Scientist: The target is a GCN5-related N-acetyltransferase from Spirosoma: MRNTNFRSSNYSLYQFEQQDWMALKRIRLEALRLEPALFGSSLEENARLPDTSWQERLAAHNRAYFGLFLPDGDCIGLSAVTQQINLANSVVLIASYIKKQHRGQGLSKLFYDARIEWAKQHGYAKAIVSHRDTNLVSRAASQRAGFQFTHLTERVWPDGTRSNEWFYELIL

The starting minibinder is: MKLMPFFIPMTRSAFEKLREQAKDSPALRATLEAQRAKMAGSKSDVVFLELPPEQYKKYSEKDARLLNDLL

This is the structural model for those sequences.
Amino acid sequence: MRNTNFRSSNYSLYQFEQQDWMALKRIRLEALRLEPALFGSSLEENARLPDTSWQERLAAHNRAYFGLFLPDGDCIGLSAVTQQINLANSVVLIASYIKKQHRGQGLSKLFYDARIEWAKQHGYAKAIVSHRDTNLVSRAASQRAGFQFTHLTERVWPDGTRSNEWFYELIL
Amino acid sequence: MKLMPFFIPMTRSAFEKLREQAKDSPALRATLEAQRAKMAGSKSDVVFLELPPEQYKKYSEKDARLLNDLL
């Protein structure tokens, strides 16, 4: 029985472990397929990666992937936290997805709490999150989790669209 | 806080796309060119890009964003 980080009603949140790489692959590819406008990476690129690439994602010590699970073991959500590549004492919150039929129940709070706790436990001083300008759900969720807006930048997304990315930070 | 190396897996085609995206980013471009040189003679379609910790402070926010997208 794996350790449950958080629990809410019928849902349990776990950190993915090495043996969970197939579940990670499955939910990540689903997210890219169903919500391509929300992510900076494409389904085509990720679907062509070999199994060893998914295993390596879970072997790294400077990041963590979390899943939301139903009692039957079905994974219905994904989120990740990783050391920010250009900032030694910061993490960035990435890769958040909840299956559409499970949204609207405050489940993103479980992912925010788990990722923030992971970052504190690993000695990080700051967490960063961003979202595409049209993603008002992520904006509200970030603000409820205590993040404060810092700046925006323009970027080109994988779908070819040029739009703003909004950045937030939380001092840990 | 101890800085850990990043290993980012990607296909060769994704690697070449990243090189184009980083053409105006000197620090990331240098890292990618060093990786390309290590790949000489390899037939693998998978690249495990290593980002050494001593390079982290040289990367821009844009560089970090491009790399985070691959995770």

Colleague: All structures and binding effects here are computed predictions, not laboratory measurements.

Scientist: The first variant has Y56F, S60R, L70K and L71Y. Binder Y56 touches target I85, S60 grazes target N86, and the backbones of L70 and L71 hydrogen-bond to target R57, with L71 also against target T82 and I94. Should it bind worse?

Colleague: Yes, it is predicted to be far worse. The binder docks differently, with R60 pairing with target E17 and Y71 against target A23 and R26. Changing both terminal leucines may remove an anchor.

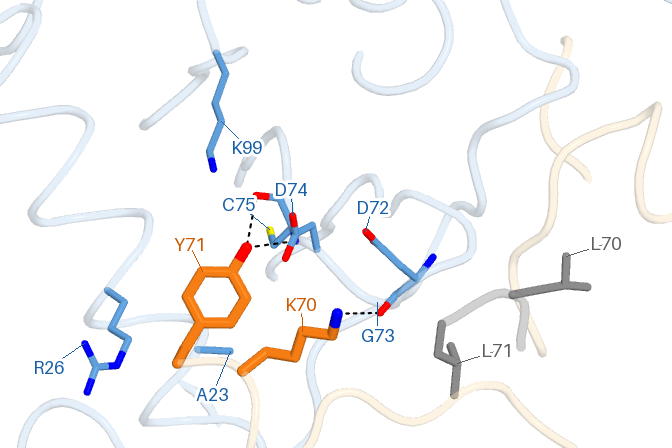
L71Y and L70K in overlaid binders, with old side chains gray, new ones orange, and target residues including A23, R26 and G73 blue. Each close-up shows one of several predicted models, with close polar atoms joined by dashes; the text counts only contacts that most of the models share.

Scientist: Is Y56R, N68Q, D69R and L70Q an improvement? Besides the Y56 and L70 contacts, N68 hydrogen-bonds to target Q84 and D69 forms a salt bridge with target R155.

Colleague: No, the prediction is a large step backward. The pose changes, Q68 lands on target Y14, and R56 and Q70 find no steady partner. No single mutation can be blamed.

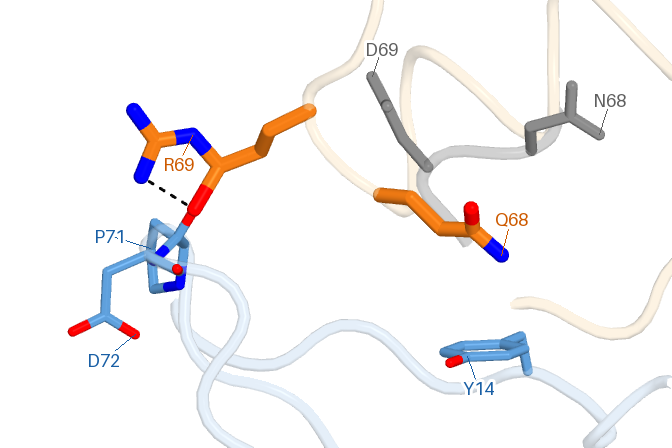
D69R and N68Q with target Y14, P71 and D72.

Scientist: Are M1V, R65Y, L70R and L71I likely to strengthen binding? Both terminal leucines change, along with M1, which lies against target G123 and Y124, and R65, which pairs with target E165.

Colleague: No, they are expected to weaken it greatly. No reliable placement emerges, perhaps because both ends of the binder are disturbed together.

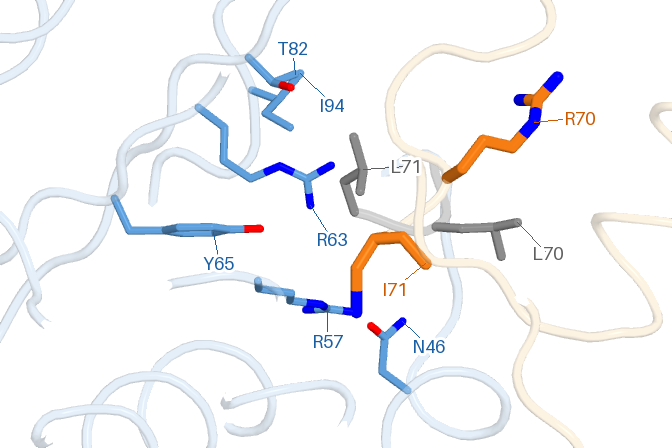
L71I and L70R with target R57, Y65, T82 and I94.

Scientist: Do L3Q, F6E, A14G and L51D reduce affinity? L3 touches target A88, A14 meets target E45, and F6 and L51 share target I85.

Colleague: Yes, predicted affinity drops sharply, and the pose is uncertain. Two acids probably suit the hydrophobic target I85 poorly, and glycine may loosen the binder's first helix.

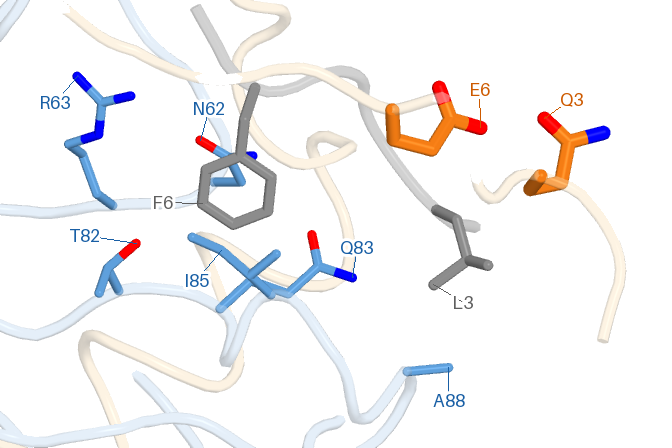
F6E and L3Q with target Q83, I85 and A88.

Scientist: Should Q35A with D69R bind worse than the parent sequence? Binder Q35 has no lasting contact, while D69 touches target G40 and R155.

Colleague: No, it is modelled as about the same, so the parent sequence stays. R69 faces a like charge in target R155, but touching target F39 and bonding backbone to backbone with target G40 may compensate.

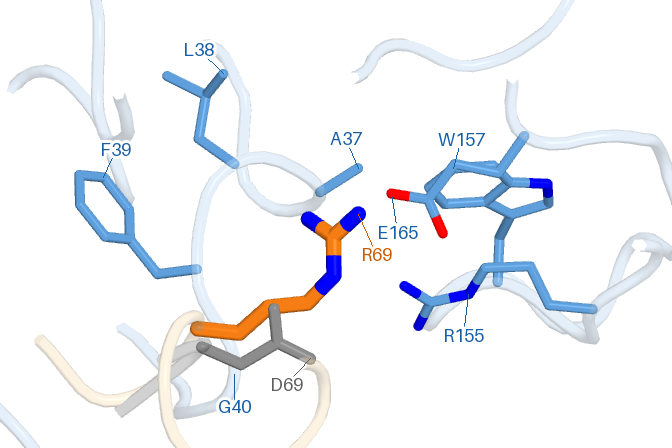
D69R with target F39, G40 and R155.

Scientist: Is M1P with N68H an improvement? M1 rests on target G123 and Y124, and N68, in the last helix, bonds to target Q84.

Colleague: Yes, a predicted improvement, and this becomes the parent sequence. P1 adds target N89, while H68 lies against target Q84, I85 and V92 and hydrogen-bonds to the I85 backbone. The ring seems to supply both packing and polarity, though either mutation could be responsible.

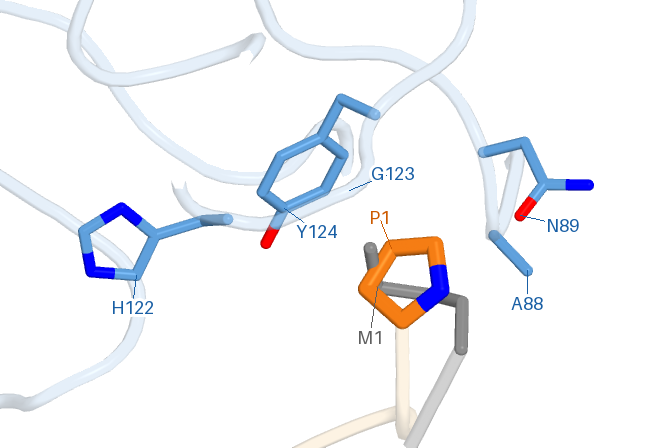
M1P with target N89, G123 and Y124.

Scientist: Are A14L and Y56Q likely to strengthen binding? These helical positions touch target E45 and I85, respectively.

Colleague: Yes, stronger binding is expected, and both carry forward. L14 stays on target E45, while Q56 keeps target I85 and hydrogen-bonds to the backbone of target N86. Glutamine's amide may suit that loop, and leucine offers more surface than alanine.

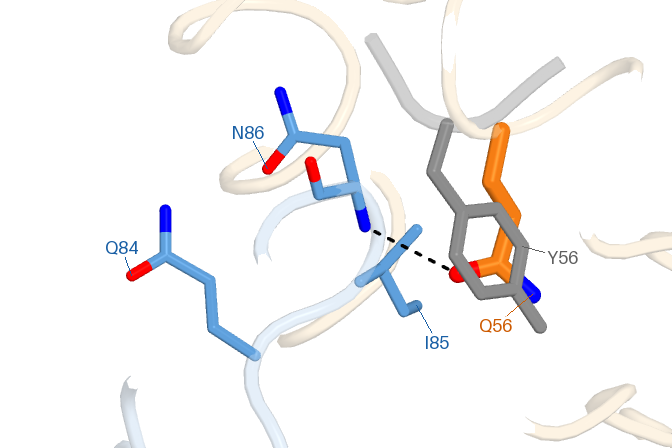
Y56Q with target Q84, I85 and N86.

Scientist: Do F7P and D69N reduce affinity? F7, in the first strand, brushes target E56 and R63, and D69 still pairs with target R155.

Colleague: Yes, computed affinity decreases. P7 touches target E56, N69 trades the salt bridge for a backbone bond to target G40, and binder M4 and F6 lose target Q83. Proline lacks a backbone NH and may distort the strand.

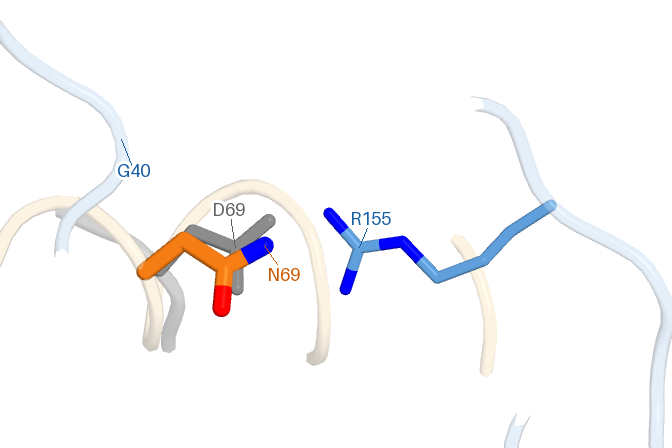
D69N with target G40 and R155.

Scientist: Should F6Y with P9I bind worse? In that strand, F6 contacts target Q83 and I85, and P9 contacts target L49 and S53.

Colleague: Yes, far worse in the prediction. Without a dependable pose, there are no contacts to explain why.

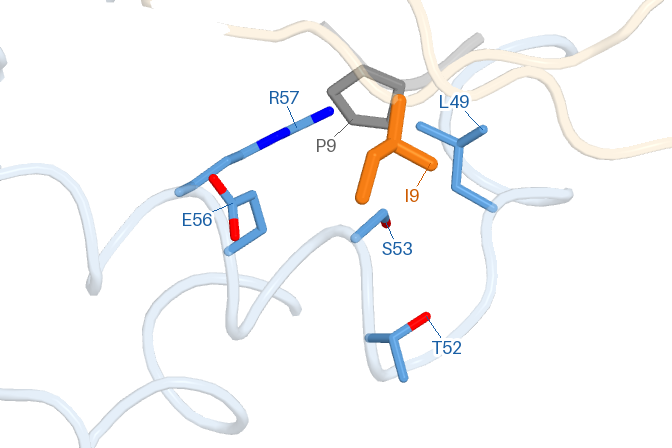
P9I with target L49, S53 and E56.

Scientist: Is K2L, L3H, F48S and L51Y an improvement? K2's backbone bonds to target Q83, L3 lies along target N86 to A88, F48 covers target S53 and E56, and L51 touches target I85.

Colleague: No, it's a large predicted setback. S48 hydrogen-bonds to target E56, but L2 and H3 only graze the target, Y51 disengages, and binder M4 loses its bond to target Q83. A loosened N-terminal segment is a plausible cause.

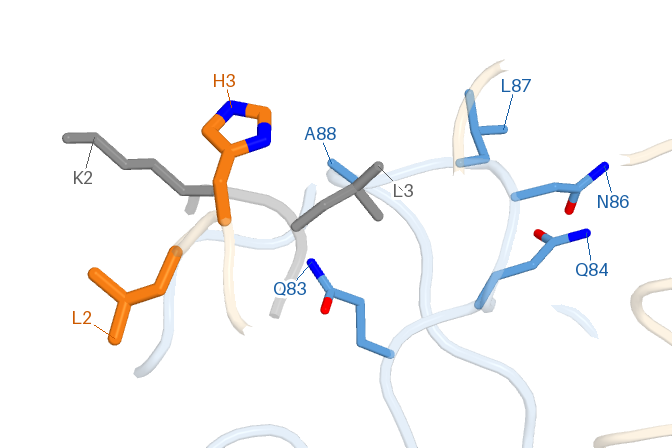
L3H and K2L with target Q83, N86, L87 and A88.

Scientist: Are L51E and R65T likely to strengthen binding? L51 touches target I85, and R65 now leans on target F167.

Colleague: No, they are predicted to be neutral and aren't kept. E51 leaves target I85 and T65 only skims target F167. Both old contacts may be dispensable, or offset by new ones such as binder Q56 bonding to the target's I85 backbone.

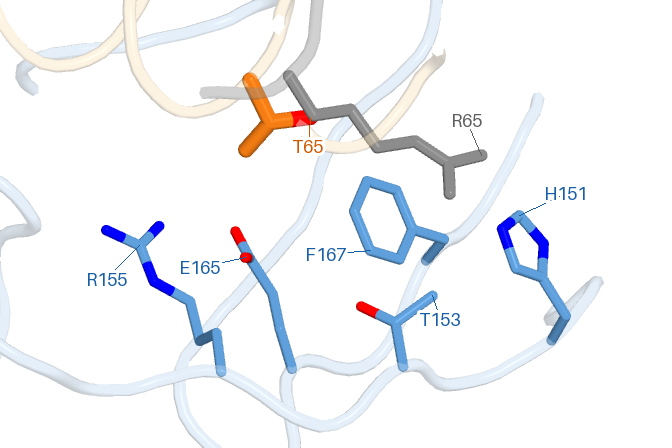
R65T with target R155, E165 and F167.

Scientist: Do M4F and A64L reduce affinity? M4 touches target N62 and bonds through its backbone to target Q83, while A64 sits against target I85 and N86.

Colleague: Yes, modelled affinity falls steeply. The binder shifts pose and neither new residue holds a contact, suggesting that at least one site lacks room for more bulk.

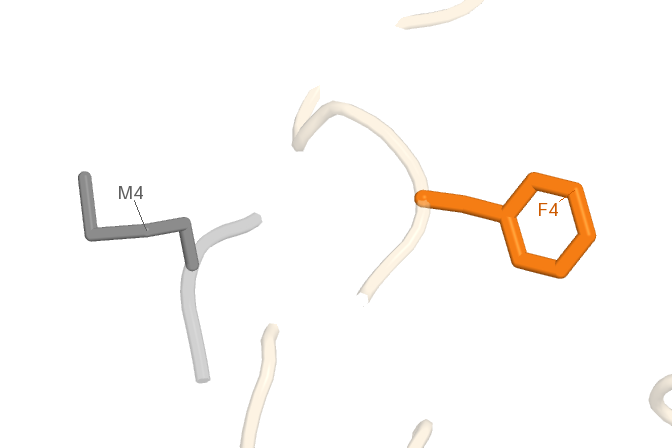
M4F in overlaid binders.

Scientist: Should P9F with Y59F bind worse? P9 touches target L49 and S53, and Y59 rests on target I85 with a backbone bond to target N86.

Colleague: No, predicted binding is about the same, and the parent sequence stays. F59 keeps both contacts, so the hydroxyl looks unnecessary. F9 meets target S53 and E56 as binder F48 loses them, perhaps an even trade.

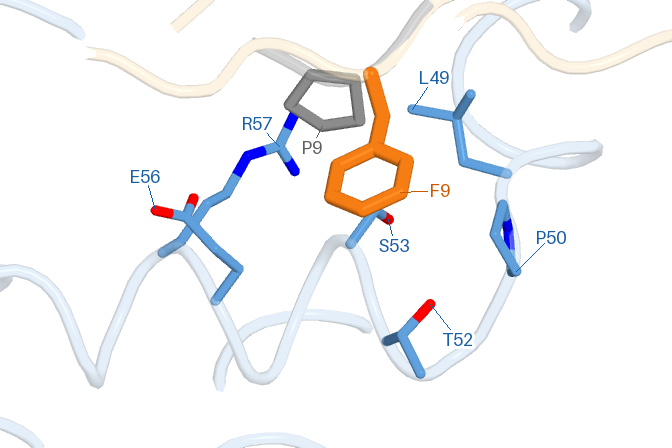
P9F with target L49, S53 and E56.

Scientist: Is F6V, R12K, Y59F and D69N an improvement? F6 and Y59 touch target I85, binder R12 has no steady partner, and D69 pairs with target R155.

Colleague: Yes, a computed improvement, and all four carry forward. V6 makes only glancing contact, K12 stays free, and F59 holds target I85. Backbone bonds form from N69 to target G40 and from binder L71 to target R57, possibly seating the C-terminus better. No mutation is isolated, but F7P now looks the likelier cause of the earlier loss alongside D69N.

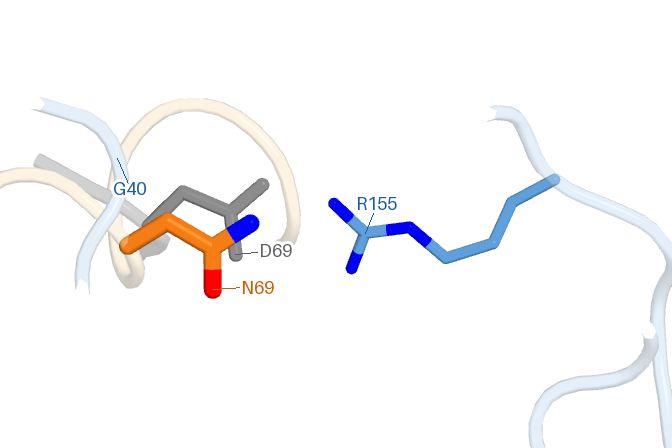
D69N with target G40 and R155.

Scientist: Are K2L, V6Q, T11W and L71Q likely to strengthen binding? K2 bonds to target Q83, V6 grazes target I85, T11 touches target E45 and R48, and L71 lies on target R63 and T82.

Colleague: No, much weaker binding is expected. L2 moves to target N86 and L87, Q6 disengages, and W11 touches target R48. Q71 loses the backbone bonds to target R28, R57 and Y65, so leucine's packing probably helps position the terminus.

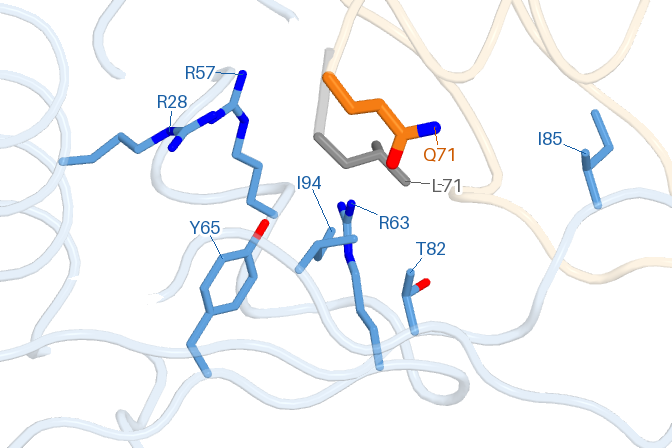
L71Q with target R28, R57, Y65 and T82.

Scientist: Do V46H and E61V reduce affinity? V46 touches target P50, and E61 brushes target N86, H151 and F167.

Colleague: No, predicted affinity holds steady, and neither is kept. H46 still meets target P50 and V61 grazes target N86, so both positions seem tolerant.

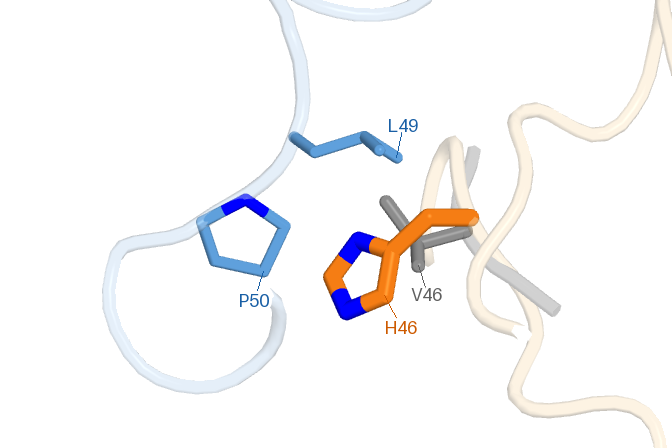
V46H with target L49 and P50.

Scientist: Should P1R with L71R bind worse? P1 touches target G123 and Y124, and L71 has those three backbone bonds.

Colleague: Yes, it is predicted to be worse than the parent sequence. R1 gains bonds to target N89 and H122. R71 bonds to target T82, but keeps only target R28 of its three backbone partners and sits near target R63, where repulsion may outweigh the gains.

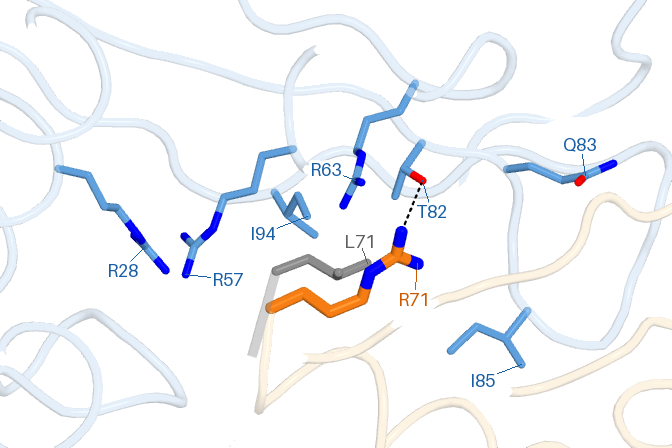
L71R with target R28, R57, R63 and T82.

Scientist: Which design is best overall?

Colleague: The one with M1P, F6V, R12K, A14L, Y56Q, Y59F, N68H and D69N. It has a confidently modelled interface and is predicted to bind far better than the start: PKLMPVFIPMTKSLFEKLREQAKDSPALRATLEAQRAKMAGSKSDVVFLELPPEQQKKFSEKDARLLHNLL

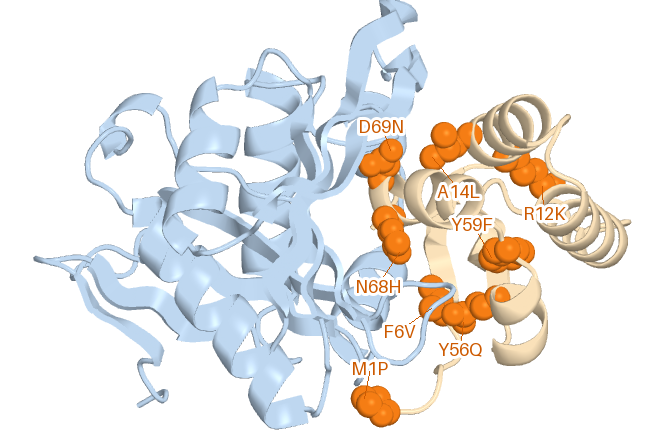
The final complex, with the target pale blue, the binder pale orange and mutated side chains as orange spheres.

Scientist: What does this target want from a binder?

Colleague: The predictions favor surrounding target I85 with hydrophobic residues, binder F59 and L67, and with side chains that can both pack and hydrogen-bond, Q56 and H68. They favor securing both ends: binder P1 to M4 along target Q83, A88 and Y124, and N69 and L71 offering their backbones to target G40, R28, R57 and Y65. Binder L14 and K17 supply packing and positive charge at target E45, while a salt bridge to target R155 appears optional.

Since mutations always come in groups, the cautions are inferences: avoid replacing binder L71, disturbing K2 and L3, adding bulk at 4 and 64, or putting proline at 7.